A nanobody against a bacteriophage protein

The target was a bacteriophage protein from Pseudomonadota, possibly a single domain of it, with this sequence: MKSLVILDGDYLIFDATFGSRIVIIPAPPKISGSGHATIGERKMCIEGDEAKVQVAATYTTTTHTIPGSGIVSIKELKPGHLAQGCLSGEVLITKGQEPFTASFRPTILAMTPVGSPDVSLDSDGTGEFISSQKGVYAG

The binder was a 117-residue nanobody, which began as: QLQLVESGGGLVQAGGSMRLSCAASGFSNLFLMGWHRQAPGKQRELVAKISQDAIYYDDSVKGRFTISRDNTKNTVYLQMNSLKVEDTAVYYCAAILLYPETYYVYWGQGTQVTVSS

The site combined strands and loops. The target offered nonpolar surface at I13, A16, I130 and the proline-rich stretch from I25 to P29, alongside polar groups at D15, T62, K95, T126 and E128. The nanobody met it with its framework and all three binding loops, CDR1 to CDR3. Numbering runs sequentially along each chain and follows no antibody scheme.

All structures and outcomes here were predicted rather than measured, and real binding may differ.

Trial 1. The starting design received A to I at position 54, in CDR2, and I to V at position 96, in CDR3. A54 had grazed target Q97 and E128, while I96 had rested on target I13. The mutations rendered the binder far more potent in predicted binding, and both were kept. V96 retained its partner, and I54 lay against target K95, Q97, E98, P99 and E128. Isoleucine plausibly covered the carbon portions of these mostly polar residues, although its contribution was not isolated.

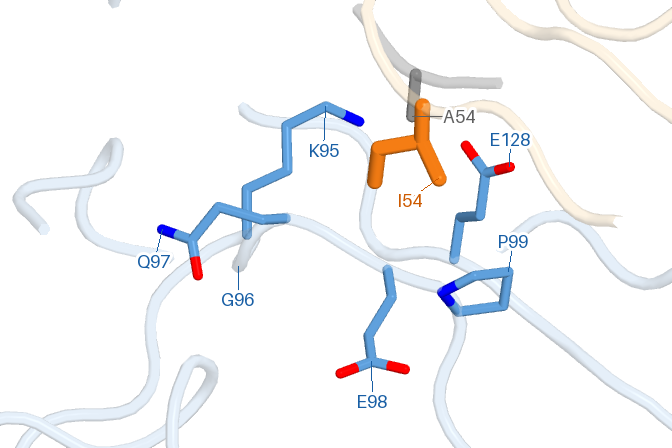
A to I at position 54, old side chain gray and new orange, with target K95 to P99 and E128 in blue. Dashes in these pictures mark polar contacts in a single prediction; the text follows the consensus of the predictions, so the two can differ.

Trial 2. I to V at position 54 was paired with P to L at position 100. I54 had occupied the target patch around P99, and P100 had skimmed target Y11 and P28. Carrying these mutations, the nanobody was predicted to be a far weaker binder than the best design so far. It could not be placed reliably, so no contacts explained the loss.

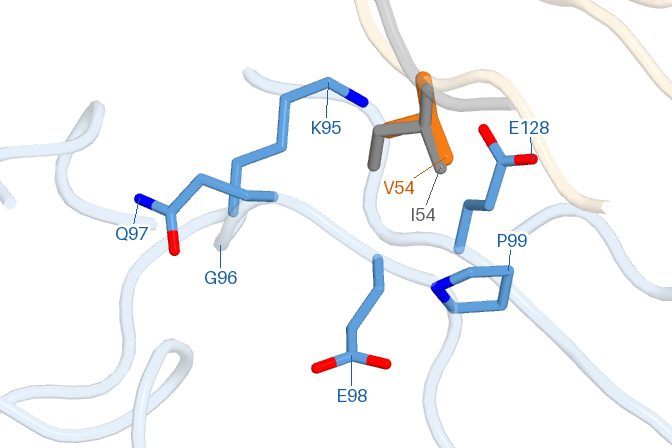
I to V at position 54, beside target K95 to P99 and E128.

Trial 3. S to H at position 51 replaced a hydrogen-bond partner of target E128, and I to Y at position 54 altered the packing beside it. Relative to the best design so far, the variant was expected to bind far worse. No dependable bound arrangement emerged. Two rings may have been too bulky for this part of the site.

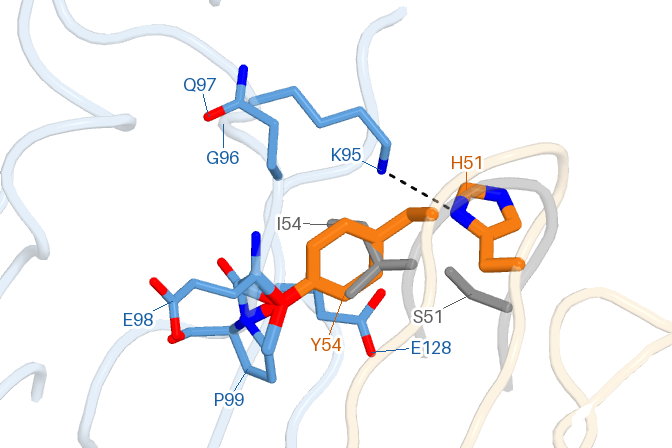
I to Y at position 54 and S to H at position 51, with target K95 to P99 and E128.

Trial 4. L to I at position 32, in CDR1, accompanied E to S at position 101. L32 had lain against target I13, and E101 had brushed target P28. The predicted effect on binding was a large impairment. I32 reached both I13 and E128 of the target, S101 remained peripheral, and binder Y103 lost its contact with target A27. Branching nearer the backbone at position 32 may have disturbed the fit, but the loss of glutamate could also have mattered.

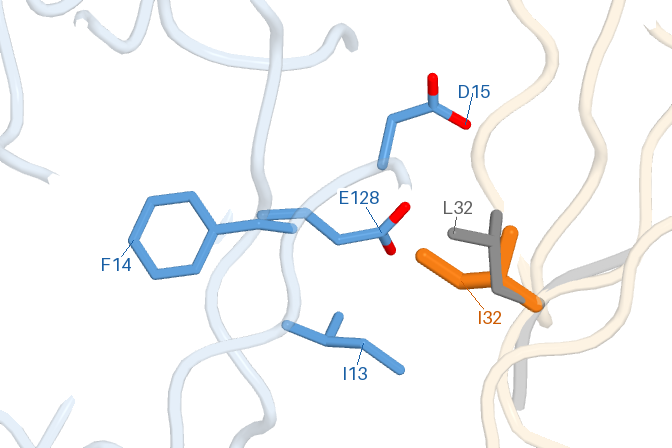
L to I at position 32, with target I13, F14, D15 and E128.

Trial 5. The mutations were F to V at position 31 and Q to E at position 52. F31 had covered target I13 and I130, whereas Q52 had lacked a steady partner. With both applied, computed binding was enhanced, and they were carried forward. E52 formed a salt bridge with target K134, V31 kept only target I13, and binder V96 slipped off I13. The charge pair, the smaller side chain at position 31, or both may have helped.

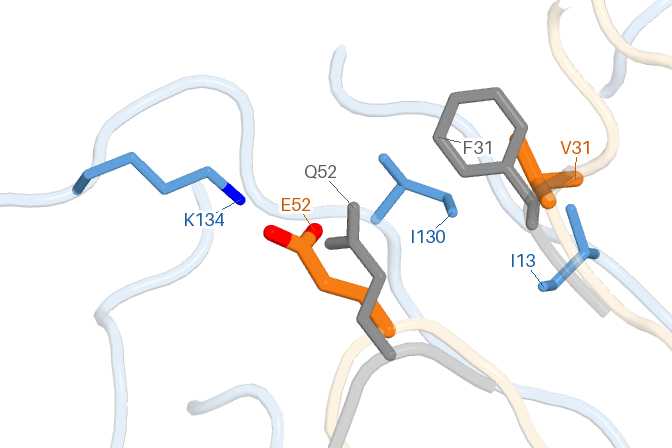
F to V at position 31 and Q to E at position 52, with target I13, I130 and K134.

Trial 6. L to V at position 32 shortened a contact with target I13, and E to Q at position 52 neutralized the partner of target K134. The pair left the binder about equally potent in the model and was not retained. The salt bridge disappeared, but V32 still met target I13, now joined by binder V96 and L98. Either repacking offset the loss or the bridge was worth little.

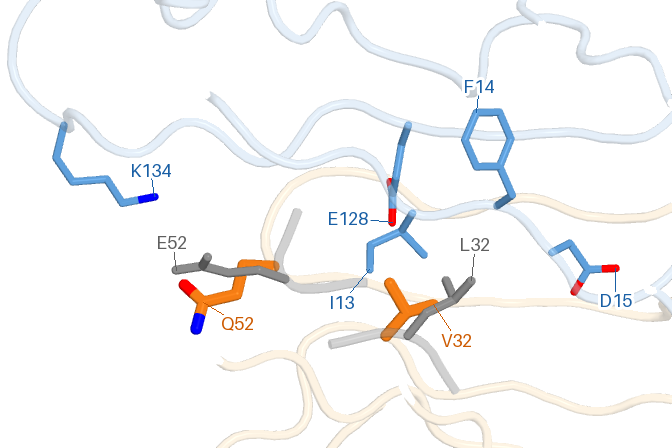
L to V at position 32 and E to Q at position 52, with target I13, E128 and K134.

Trial 7. V to I at position 96 came with T to W at position 102. The old residues had only grazed target F14 and P28, respectively. Carrying both, the nanobody was predicted to be much the same binder as the best design so far, which stood. I96 reached target I13, but binder K49 and V105 lost their packing against target D15 and A16, suggesting an even trade. W102 hardly engaged the target despite its size.

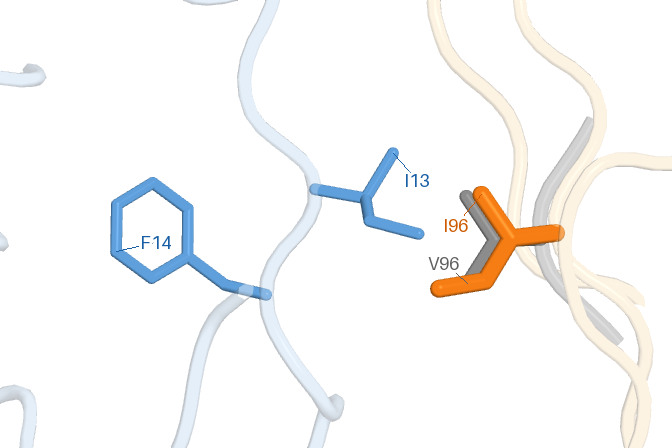
V to I at position 96, beside target I13 and F14.

Trial 8. I to R at position 54 was combined with E to Q at position 101. I54 had spanned the target's K95 to P99 loop and E128, while E101 had lain at the edge of target P28. Against the best design so far, the variant was modelled as binding far worse. R54 hydrogen-bonded to the backbone of target K95 and G96, but packed less widely and brought its positive charge close to that of K95. Binder E52 also lost its salt bridge. Repulsion and lost packing probably outweighed the new bonds.

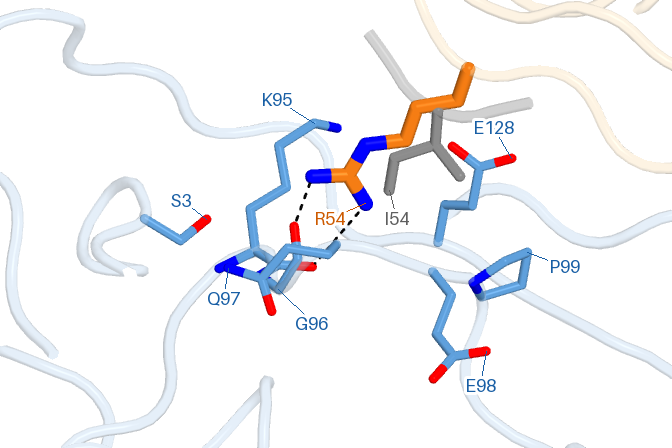
I to R at position 54, with target K95 to P99 and E128.

Trial 9. Y to F at position 99 and T to S at position 102 trimmed two CDR3 residues that had lightly touched target P28. The predicted result was a wash, and neither was kept. Both replacements stayed equally marginal, so the deleted hydroxyl and methyl groups had presumably contributed little.

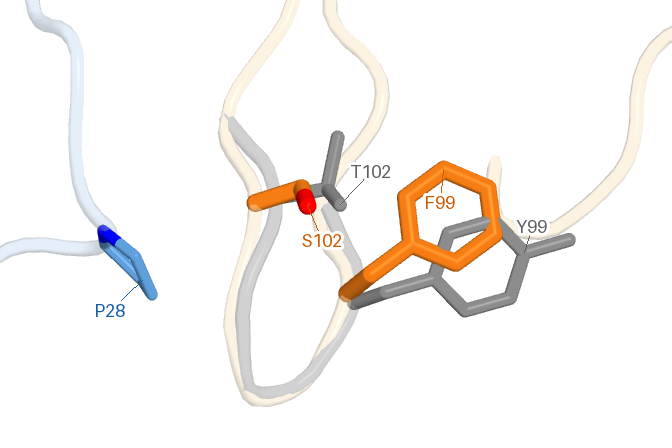
Y to F at position 99 and T to S at position 102, near target P28.

Trial 10. K to R at position 49 was made with S to E at position 51. K49 had leaned on target D15 and hydrogen-bonded to target T126, and S51 had bonded to target E128. With these applied, expected binding was greatly reduced. The model found no trustworthy placement. Glutamate may have been repelled by target E128, or arginine may have fitted poorly.

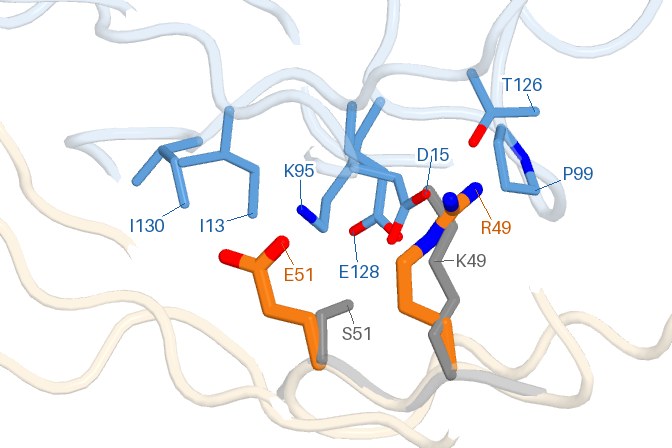
K to R at position 49 and S to E at position 51, laid onto the earlier design's pose, with target D15, T126 and E128.

Trial 11. Y to I at position 56 and Y to L at position 103 removed two aromatic rings. Y56 had rested on target P99. Y103 had contacted target I13, I25, A27, P28 and P29 and hydrogen-bonded to the backbone of target F14. The mutations rendered the binder far less potent by prediction, and its position became uncertain. Y103 seemed the greater loss, since leucine can supply neither its flat surface nor its hydroxyl, but the two were not tested apart.

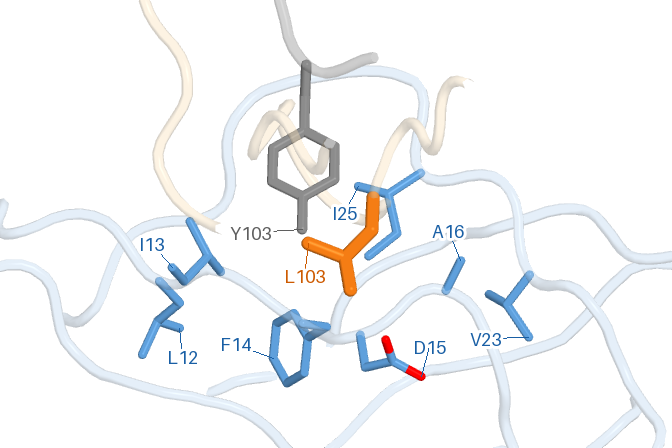
Y to L at position 103, laid onto the earlier design's pose, with target L12 to A16 and I25.

Trial 12. V to F at position 96 was joined by P to I at position 100. V96 had skimmed target F14, and P100 target Y11 and P28. Carrying the pair, the nanobody was expected to be a weaker binder than the best design so far. F96 pressed on target I13 and D15, while binder K49 and V105 lost packing on target D15 and A16. Those losses had been tolerated in trial 7, which pointed to the ring's bulk or the missing proline.

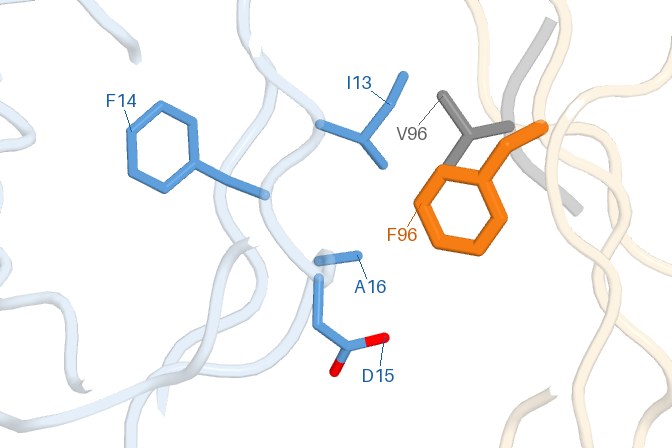
V to F at position 96, with target I13 to A16.

Trial 13. V to L at position 96 and Y to T at position 99 replaced residues in glancing contact with target F14 and P28, respectively. Relative to the best design so far, the variant was predicted to bind better, and it took over that role. L96 reached target I13 without costing other contacts, unlike isoleucine in trial 7 or phenylalanine in trial 12. Leucine's shape probably suited the space, although the still peripheral T99 may have contributed.

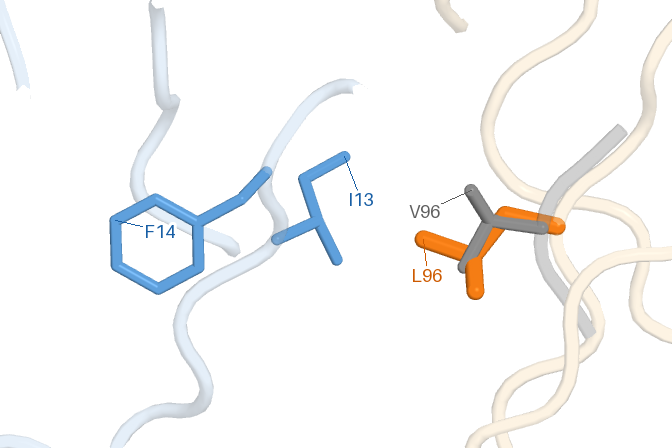
V to L at position 96, beside target I13 and F14.

Trial 14. S to V at position 51 removed the hydroxyl that had bonded to target E128, and L to A at position 96 shortened a side chain resting on target I13. The computed effect was roughly neutral, and the pair was set aside. V51 packed against target I13 and E128, and A96 still met I13. Binder K49 and E52 gained salt bridges to target E128 and K95, respectively, perhaps balancing the lost hydrogen bond and the packing lost by binder D53 and V105.

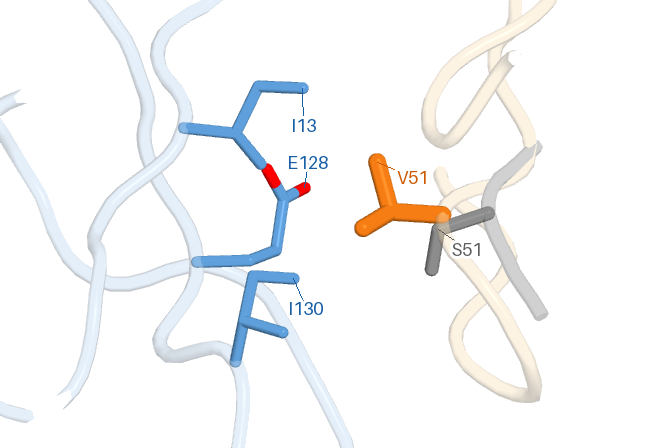
S to V at position 51, with target I13, E128 and I130.

Trial 15. V to W at position 31 and V to W at position 105 enlarged residues that had touched target I13 and A16, respectively. With both applied, predicted binding was reduced. W31 met target I130 instead of I13. W105 hydrogen-bonded to the backbone of target F14 and covered target D15 and A16, while binder K49 lost D15. The large rings may have displaced more useful packing than they supplied.

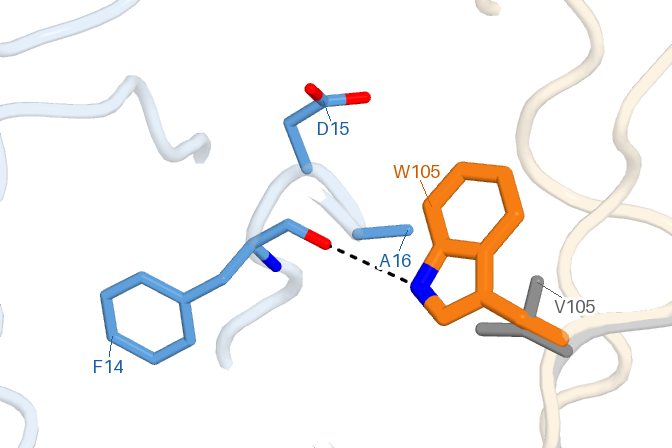
V to W at position 105, with target F14, D15 and A16.

Trial 16. I to L at position 54 was paired with Y to R at position 56. I54 had covered the target patch that included K95, and Y56 had lain on target P99 and T126. The mutations made the binder less potent in the model. L54 kept its predecessor's partners except K95, and R56 kept both of its own. The altered branching, or the exchange of a ring for a flexible charged chain, may have loosened the fit.

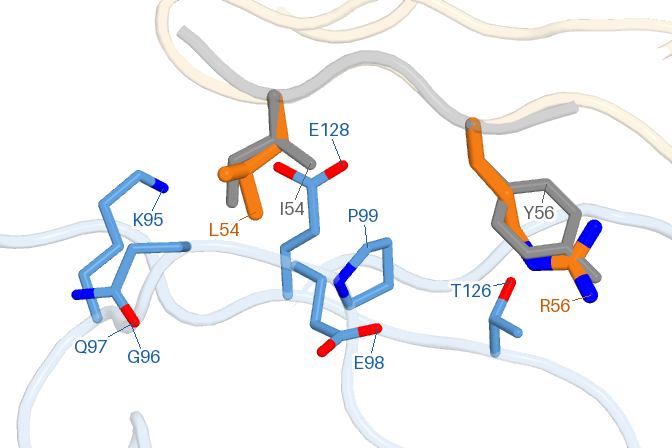
I to L at position 54 and Y to R at position 56, with target K95 to P99, T126 and E128.

Trial 17. L to A at position 96 came with P to E at position 100. L96 had rested on target I13, and P100 had brushed target Y11 and P28. Carrying these, the nanobody was computed to be a weaker binder than the best design so far. A96 had no steady contact, unlike in trial 14, and E100 stayed marginal. Lost packing or a more flexible CDR3 could have been responsible.

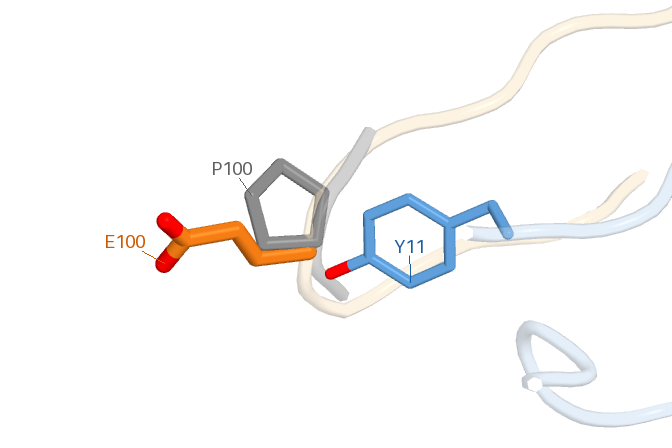
P to E at position 100, near target Y11.

The best design overall came from trial 13 and was predicted to bind far better than the start, with a confidently modelled interface. It differed from the start in carrying V31, E52, I54, L96 and T99, and its sequence was: QLQLVESGGGLVQAGGSMRLSCAASGFSNLVLMGWHRQAPGKQRELVAKISEDIIYYDDSVKGRFTISRDNTKNTVYLQMNSLKVEDTAVYYCAALLLTPETYYVYWGQGTQVTVSS

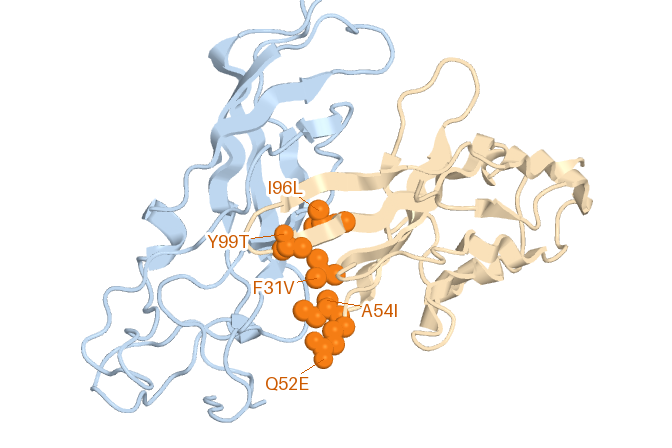
The final complex, with the target pale blue, the binder pale orange and side chains that differ from the start as orange spheres.

The predictions favored a binder that surrounded target I13 with moderately sized aliphatic side chains, namely V31, L32 and L96, and laid Y103 against the target's proline-rich loop with a hydrogen bond to the F14 backbone. In CDR2 they favored I54 against the target's K95 to P99 loop, flanked by aromatic Y56 and by K49, S51 and D53 as polar partners for target T126, E128 and K95. The case for binder E52 was less clear, since its salt bridge was absent from the final interface. Framework contacts, including those of H36, Q38, Q43 and W107, were never tested by mutation, while binder positions 99 and 102 tolerated change.

The predictions disfavored variants with positive charge at position 54, glutamate or histidine at 51, isoleucine at 32, leucine at 103, or bulky rings at 54, 96 or 105. Every variant that replaced binder P100 or E101 also fared worse, although both scarcely met the target. Because the mutations came in pairs, each of these preferences remained an inference.